The target was dUTPase from Lactobacillales.

Target sequence: MKLTNTLHLVEHYNRLYGFDLLDAYDHCVLVLTKFALLNRVQNQEPCQVKLALADAYMACVMMADSYARCANLRPDSWDQLPSLDQAFTSLALDVSVDRDLGPAISDLVAHLWGIGEDLGYDLGQCLIERVAGLLDQEEMGYASMA

Starting minibinder sequence: SSWREKRRARRRRLLAEGFTDAEVDDLEAQLASIVAKHLAKHAEIFKNGGLDKATEAEVDTIVDLSKQYKAVRRKM

A model of the two together, with the target as the first chain:
């Protein structure tokens, strides 16, 4: 229920600001960049991890909205995931052959939920707070980061 | 919908707005070059132990390539 409402809010944000016009390579660049920034923040600025985590999750949700038939955006297990580099390699392959991106996105999301669990964050709540903040700021979001 | 279909629609829109085929080809080549560099840098980082081992300079390169990509996309 709560995550479902969050996904509708992200979908509304996408339509309002034209992010649904991004092709799969646009999304790939944004997602990879957000994960790189999250890693930097985890190592250097732990107090900013919540925001970086929400940004990476939002990037995955936005890509799933456009290019996934089914993605697990609220996993309950992350113990047997491919490594992050394997998940990114699978994403790049799936984009190149125009395959459904749901499986690769699900693996990336599970990595983010694992980080959230380790830090005591509810990733769904983090996303709600991030999207609400972006809607208050109107034009920032995704376009400025691509 | 397929990303290839979205690119074909974008090309048609740009031509209707007055871009030449050569101008569209050049913009798309710039995007492809930036994407190739972005993916190659990530592949290098992963070969060298993954994001956990990425230096600040490597992450700065990823961010800079994303900014370059955005700059080209804004022309389209």
């Amino acid at each position: 229920m709560k995550l479902t409402n969050t996904l509708h809010l992200v979908e509304h944000y996408n339509r309002l600001y034209g992010f649904d016009l991004l092709d799969a390579y646009d999304h790939c660049v944004l997602v990879l960049t957000k994960f790189a920034l999250l890693n930097r923040v985890q190592n250097q600025e732990p107090c900013q991890v919540k925001l970086a985590l929400a940004d990476a999750y939002m990037a995955c949700v936005m890509m799933a909205d456009s290019y996934a038939r089914c993605a697990n955006l609220r996993p309950d297990s992350w113990d047997q995931l491919p490594s992050l580099d394997q998940a990114f390699t699978s994403l790049a392959l799936d984009v190149s052959v125009d395959r459904d991106l749901g499986p690769a996105i699900s693996d990336l999301v599970a990595h983010l939920w694992g980080i959230g669990e380790d830090l005591g964050y509810d990733l769904g709540q983090c996303l709600i707070e991030r999207v609400a903040g972006l809607l208050d700021q109107e034009e920032m979001g995704y376009a400025s980061m691509a | 919908s397929s990303w290839r279909e979205k690119r074909r629609a974008r090309r048609r829109r740009l031509l209707a707005e007055g871009f030449t085929d050569a101008e569209v080809d050049d913009l798309e080549a710039q995007l492809a070059s930036i994407v190739a560099k972005h993916l190659a840098k990530h592949a290098e980082i992963f070969k060298n132990g993954g994001l956990d081992k990425a230096t600040e300079a490597e992450v700065d390169t990823i961010v800079d390539l994303s900014k370059q990509y955005k700059a080209v996309r804004r022309k389209m």

All structures here, and every gain, loss or tie in binding, were computed rather than measured.

## Design 1: A54M

Seemingly, the A54M variant's predicted affinity was about the same as that of the running best, here the starting binder. Binder A54 sat in the loop between helices 2 and 3, with no steady target contact. Methionine offered more reach, but the variant could not be placed reliably, so whether it touched anything was unclear. The mutation was not kept.

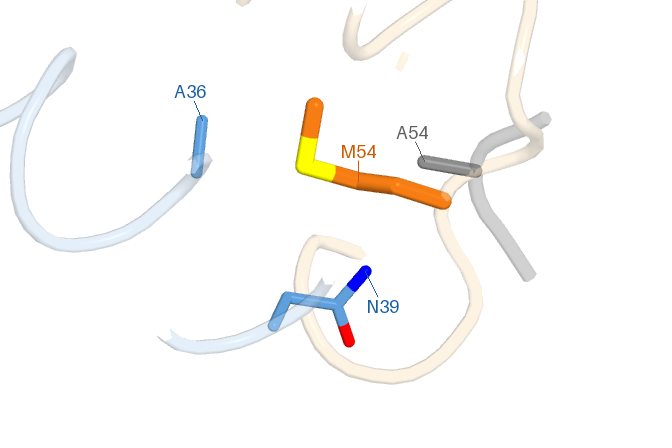
Binder mutation A54M near target A36 and N39, with the old side chain in gray, the new one in orange and target residues in blue. Only one of the repeated predictions is pictured each time, with dashes for its possible hydrogen bonds; only those that persist from model to model count as bonds in the text.

## Design 2: E56V

The modelled complex bearing E56V was likely looser than with the running best. Binder E56, in helix 3, had hydrogen-bonded to target Q44 and, through the backbone, to target R40. The variant's pose was uncertain, but valine has no polar group and is less favorable in helices, either of which could have hurt. E56 stayed.

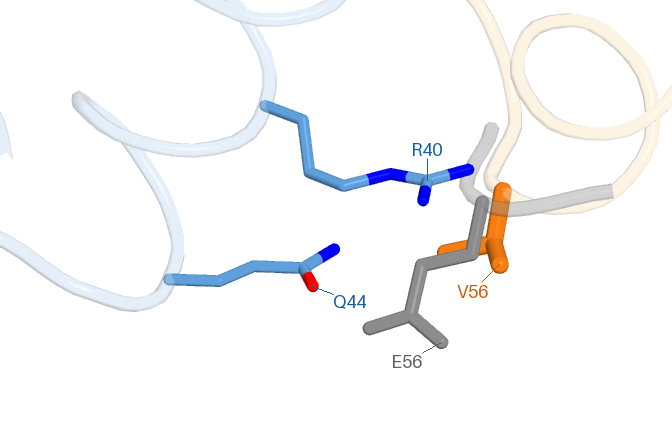
Binder mutation E56V with target R40 and Q44.

## Design 3: H42R and F46M

H42R and F46M together made predicted binding weaker. In binder helix 2, H42 had rested against target L32, and F46 against target D85 and F88. Both rings became flexible chains, which may have fitted this surface less well. With no dependable model of the complex and two changes at once, neither could be blamed individually. Both were dropped.

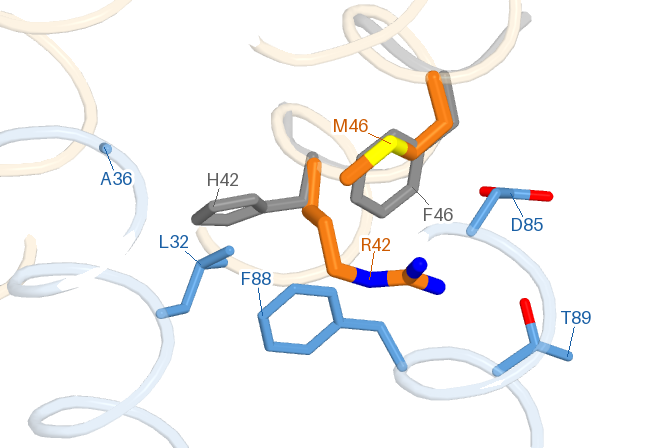
Binder mutations H42R and F46M with target L32, A36, D85, F88 and T89.

## Design 4: K70I

Variant K70I, modelled against the target, showed essentially no change in affinity. Binder K70, in helix 3, had hydrogen-bonded to the backbone of target S144 and leaned on A146. Isoleucine kept no lasting contact. Elsewhere, binder W3 gained a hydrogen bond to target D98, while binder K6 lost its bond to target D20. The tie suggested that lysine's hold on the target's tail was worth little. The running best stood.

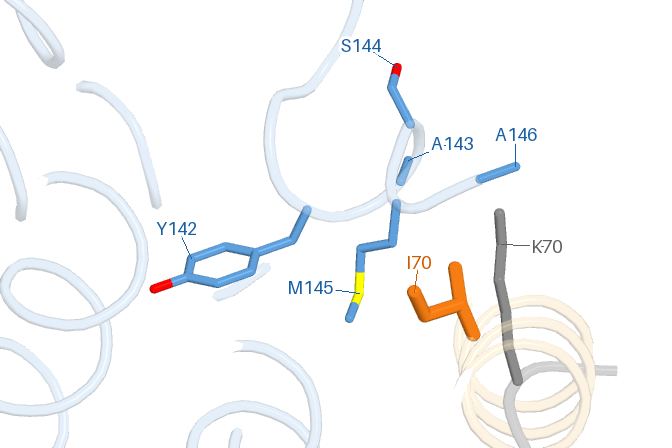
Binder mutation K70I with target residues Y142 through A146.

## Design 5: K70R

The binder was changed by K70R, with no net effect on predicted binding. Arginine preserved the positive charge but only grazed target M145 and A146, without the bond to S144. Again, giving up that bond seemed to cost little. The mutation was not adopted.

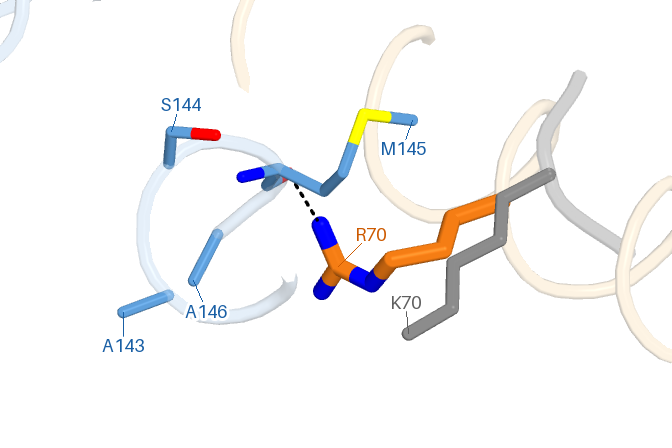
Binder mutation K70R with target A143, S144, M145 and A146.

## Design 6: V35I

The V35I variant's computed affinity seemed level with that of the running best. Binder V35, in helix 2, had packed against target Y25. Isoleucine is similarly branched and nonpolar, just one carbon larger, so it may have done the same job, although the model was too uncertain to show this. Valine remained.

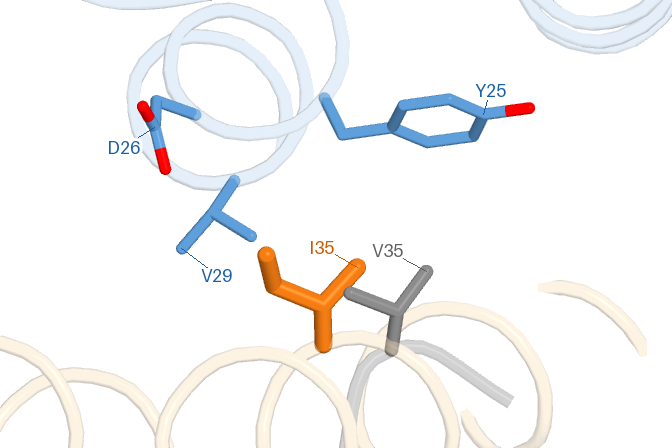
Binder mutation V35I with target Y25, D26 and V29.

## Design 7: V59A

With V59A, the predicted complex was likely looser than with the running best. Binder V59, in helix 3, had nestled against target A36 and R40. No trustworthy pose emerged for alanine, but removing two methyl groups plausibly left this spot underfilled. The mutation was discarded.

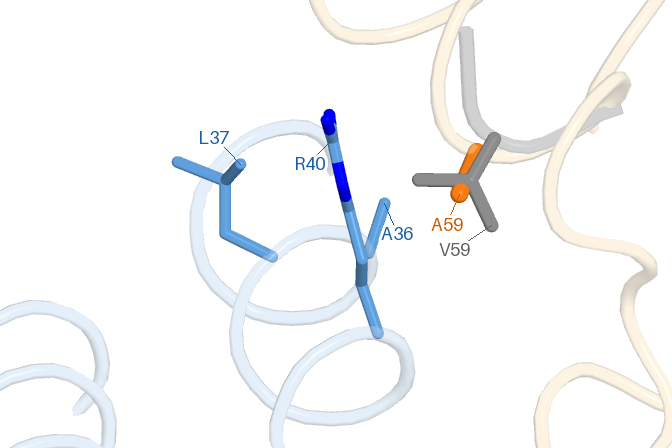
Binder mutation V59A with target A36, L37 and R40.

## Design 8: K6Y

K6Y weakened predicted binding. Binder K6, in helix 1, had lain along target Y67 while hydrogen-bonding to the backbone of target D20. Tyrosine's position could not be established. Its rigid, neutral ring may have been a poor substitute for a flexible, positive side chain near the target's acidic residues. K6 was retained.

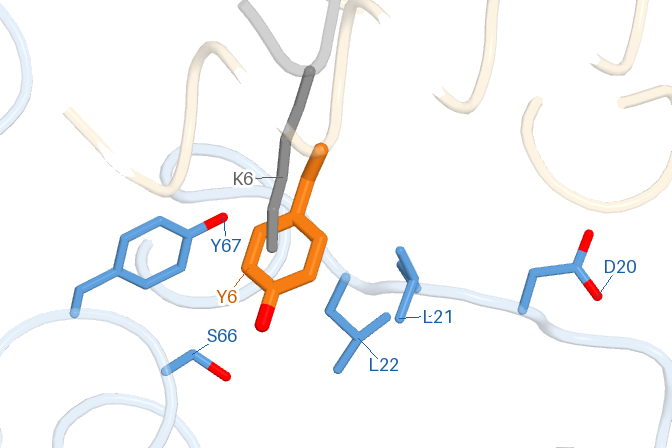
Binder mutation K6Y with target D20, L21, L22, S66 and Y67.

## Design 9: E56D and V59M

The variant with E56D and V59M showed a loss in computed affinity. Aspartate shortened the binder side chain at the site facing target R40 and Q44, while methionine lengthened the one facing target A36 and R40. Lost reach or crowding could have been responsible, but the pose was unreliable and the effects could not be separated. Neither mutation was kept.

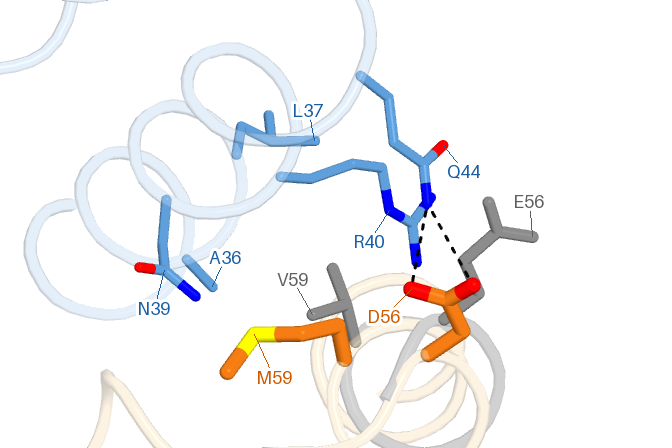
Binder mutations V59M and E56D with target A36, L37, N39, R40 and Q44.

## Design 10: L39F and S66G

The binder was changed by L39F and S66G, and what followed was enhanced predicted binding. In binder helix 2, L39 had only brushed target L32, whereas F39 packed against target Y25 and C28. In binder helix 3, S66 had packed against and hydrogen-bonded to target T33, whereas glycine merely skimmed V29 and T33.

Other contacts shifted too: binder R13 reached target L21, binder F46 traded target F88 for Q86, binder I62 moved from target T33 to A36, and binder E56 lost its backbone bond to target R40. The new aromatic packing looked the likelier source of the gain, though this pair alone could not establish that. Both mutations entered the running best.

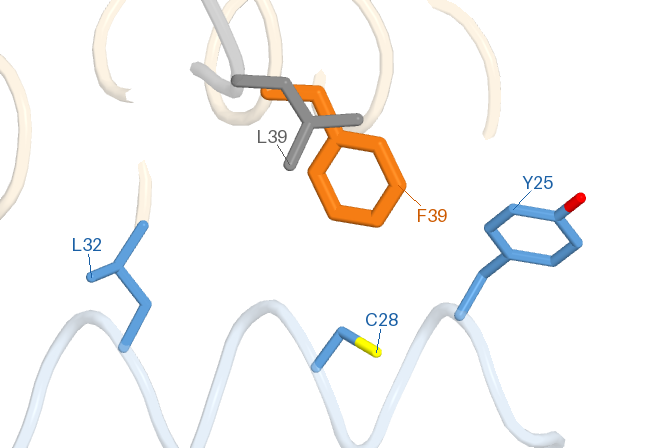
Binder mutation L39F with target Y25, C28 and L32.

## Design 11: R10K and D60S

Seemingly, the variant with R10K and D60S had lower predicted affinity than the running best. Binder R10, in helix 1, had formed salt bridges with target D23 and D26, and binder D60, in helix 3, with target R40. Lysine is less able than arginine to span two carboxylates, and serine has no charge. Weaker charge pairing was therefore a reasonable guess, although the binder's placement was doubtful and neither change was tested alone. Both were rejected.

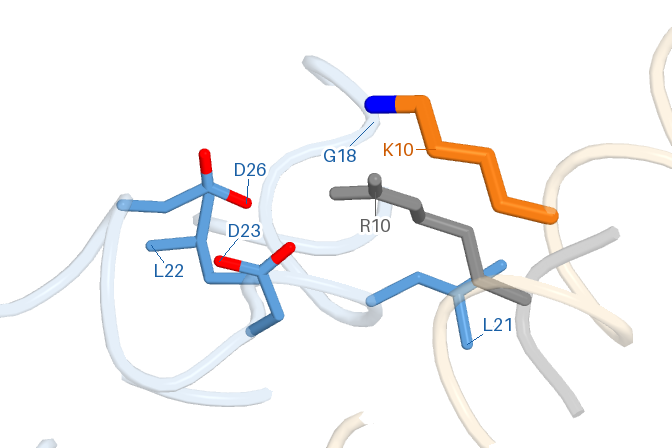
Binder mutation R10K with target G18, L21, L22, D23 and D26.

## Design 12: F46A

The modelled complex bearing F46A was likely tighter than with the running best. Binder F46 had been lying against target D85 and Q86, and alanine kept only the D85 contact. Binder L51 also lost a backbone hydrogen bond to target N39. Fewer contacts did not explain the gain, though a large hydrophobic ring may have been ill suited to these polar neighbors. F46A was carried forward.

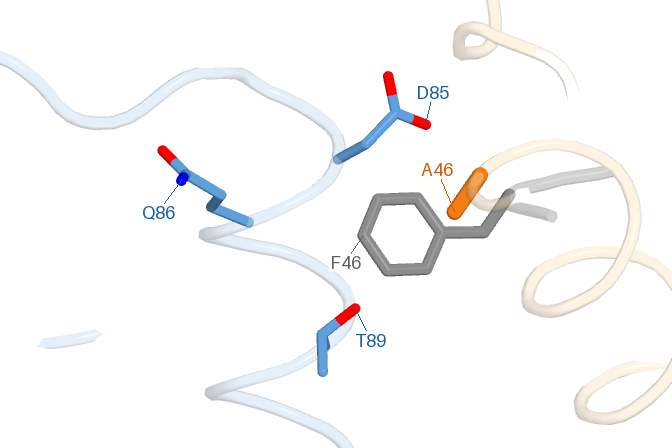
Binder mutation F46A with target D85, Q86 and T89.

## Design 13: G66S

G66S made predicted binding much stronger. Where glycine had hardly met target V29 and T33, the restored serine again packed against and hydrogen-bonded to T33. Serine probably also steadied the helix better than glycine.

Binder K6 gained a hydrogen bond to target Y67, binder H42 gained one to target D85, and binder R4 packed against target D98. Against that, binder R10, R13 and F39 lost contacts with target D26, L21 and L32, respectively. This became the running best, and the reversal implied that L39F had driven the gain in design 10 despite S66G.

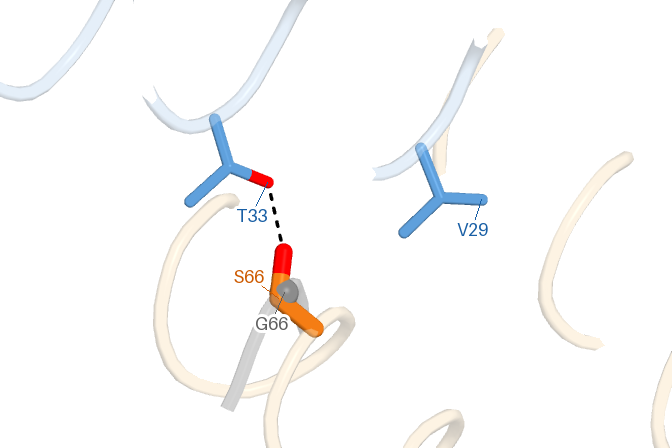
Binder mutation G66S with target V29 and T33.

## Design 14: F39M and V59W

The variant with F39M and V59W showed a large loss in computed affinity. Binder F39 had been packed against target Y25, C28 and A92, and binder V59 against target A36 and R40. No credible pose was found. Methionine gave up the aromatic surface and tryptophan may have been too bulky for the valine's site, but their shares of the loss were unknown. Neither was kept.

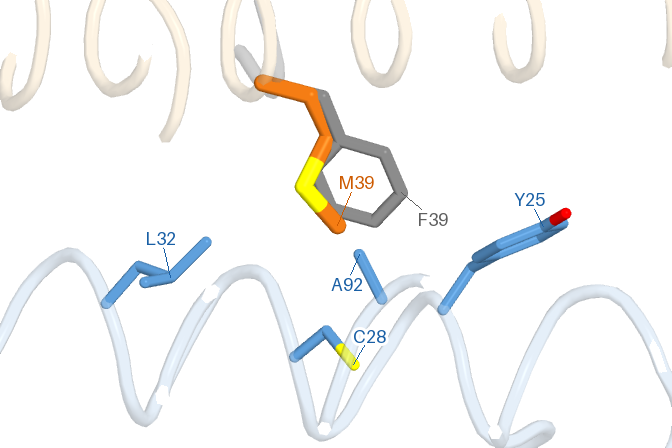
Binder mutation F39M with target Y25, C28, L32 and A92.

## Design 15: D52Q and K70R

Changing the binder by D52Q and K70R had no net effect on predicted binding. In the binder loop, D52 had lightly touched target N39, and glutamine was just as tentative with N39 and N43. K70 by now had no stable contact, while arginine rested on target A146. Binder I62 lost its packing against target L32. These marginal exchanges apparently added up to little, and the running best was unchanged.

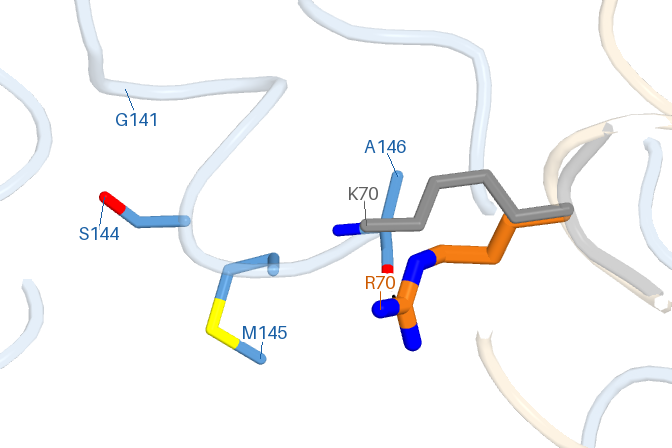
Binder mutation K70R with target G141, S144, M145 and A146.

## Design 16: A54M and K70W

The variant with A54M and K70W appeared to have higher predicted affinity than the running best. Binder A54 had only grazed target N39, whereas M54 packed against target A36 and N39 and made a backbone hydrogen bond to N39. Binder W70 settled against target L22 and D26, where lysine had held nothing consistently.

Binder L51 shifted from target F35 and A36 to L32 and D85, binder F39 picked up target F88, and binder H38 lost its hydrogen bond to target T33. Both larger side chains seemed to cover additional surface. A54M alone had been neutral, but in a different background, so the credit could not go to tryptophan alone. Both were carried forward.

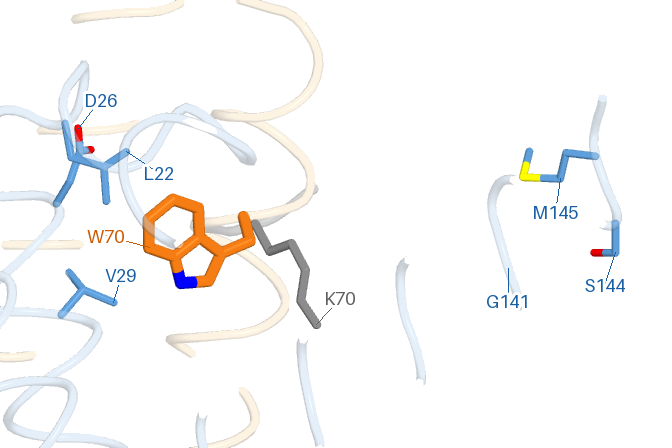
Binder mutation K70W with target L22, D26, V29, G141, S144 and M145.

## Design 17: M54W and Y69E

With M54W and Y69E, the predicted complex was likely looser than with the running best. Binder W54 packed against target L32 and A36 but gave up methionine's contacts with N39. Binder Y69, in helix 3, had hydrogen-bonded to target D26 and packed against D26 and V29. Glutamate kept the packing but replaced the bond with a negative charge beside D26.

Binder F39 lost target F88 and binder H42 lost target D85. New salt bridges from binder R10 and R13 to target D26 and D20 evidently did not compensate. Charge repulsion was a plausible cause, though not separable from the loop change. Both mutations were dropped.

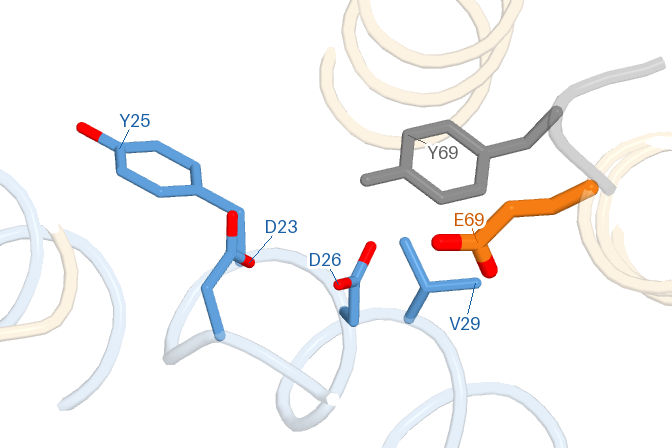
Binder mutation Y69E with target D23, Y25, D26 and V29.

## What the target wanted

The best binder overall was design 16, which differed from the start by L39F, F46A, A54M and K70W. Its predicted binding was far stronger, and its interface was modelled with confidence.

Final sequence: SSWREKRRARRRRLLAEGFTDAEVDDLEAQLASIVAKHFAKHAEIAKNGGLDKMTEAEVDTIVDLSKQYWAVRRKM

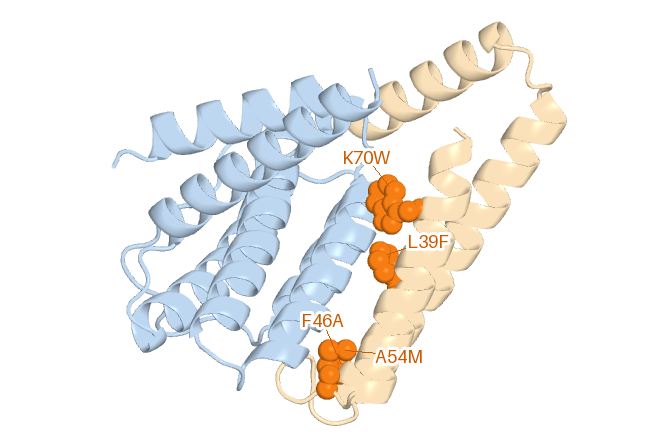
The whole final complex, with the target in pale blue, the binder in pale orange and the side chains that differ from the start as orange spheres.

The predictions favored an aromatic residue at binder position 39, against target Y25, C28, F88 and A92, and serine at 66 to bond with target T33. They preferred small alanine to phenylalanine at 46, and valine at 59, where every replacement tried was part of a weaker design. M54 and W70 were favored as a pair, while contacts from position 70 to the target's tail mattered little. Binder W3, though never varied, packed against target D23, A24, Y25 and Y67.

Around this packing, the models favored complementary charges: binder K6, R4, R7, R10 and R73 toward the acidic region formed by target D20, D23, D26 and D98, and binder E56 and D60 toward target R40. They argued against glycine at 66, tyrosine at 6, valine at 56 and alanine at 59. Less certainly, because these changes came in pairs, they also disfavored bulk at 59, losing the ring at 39, and an acidic residue at 69 facing target D26.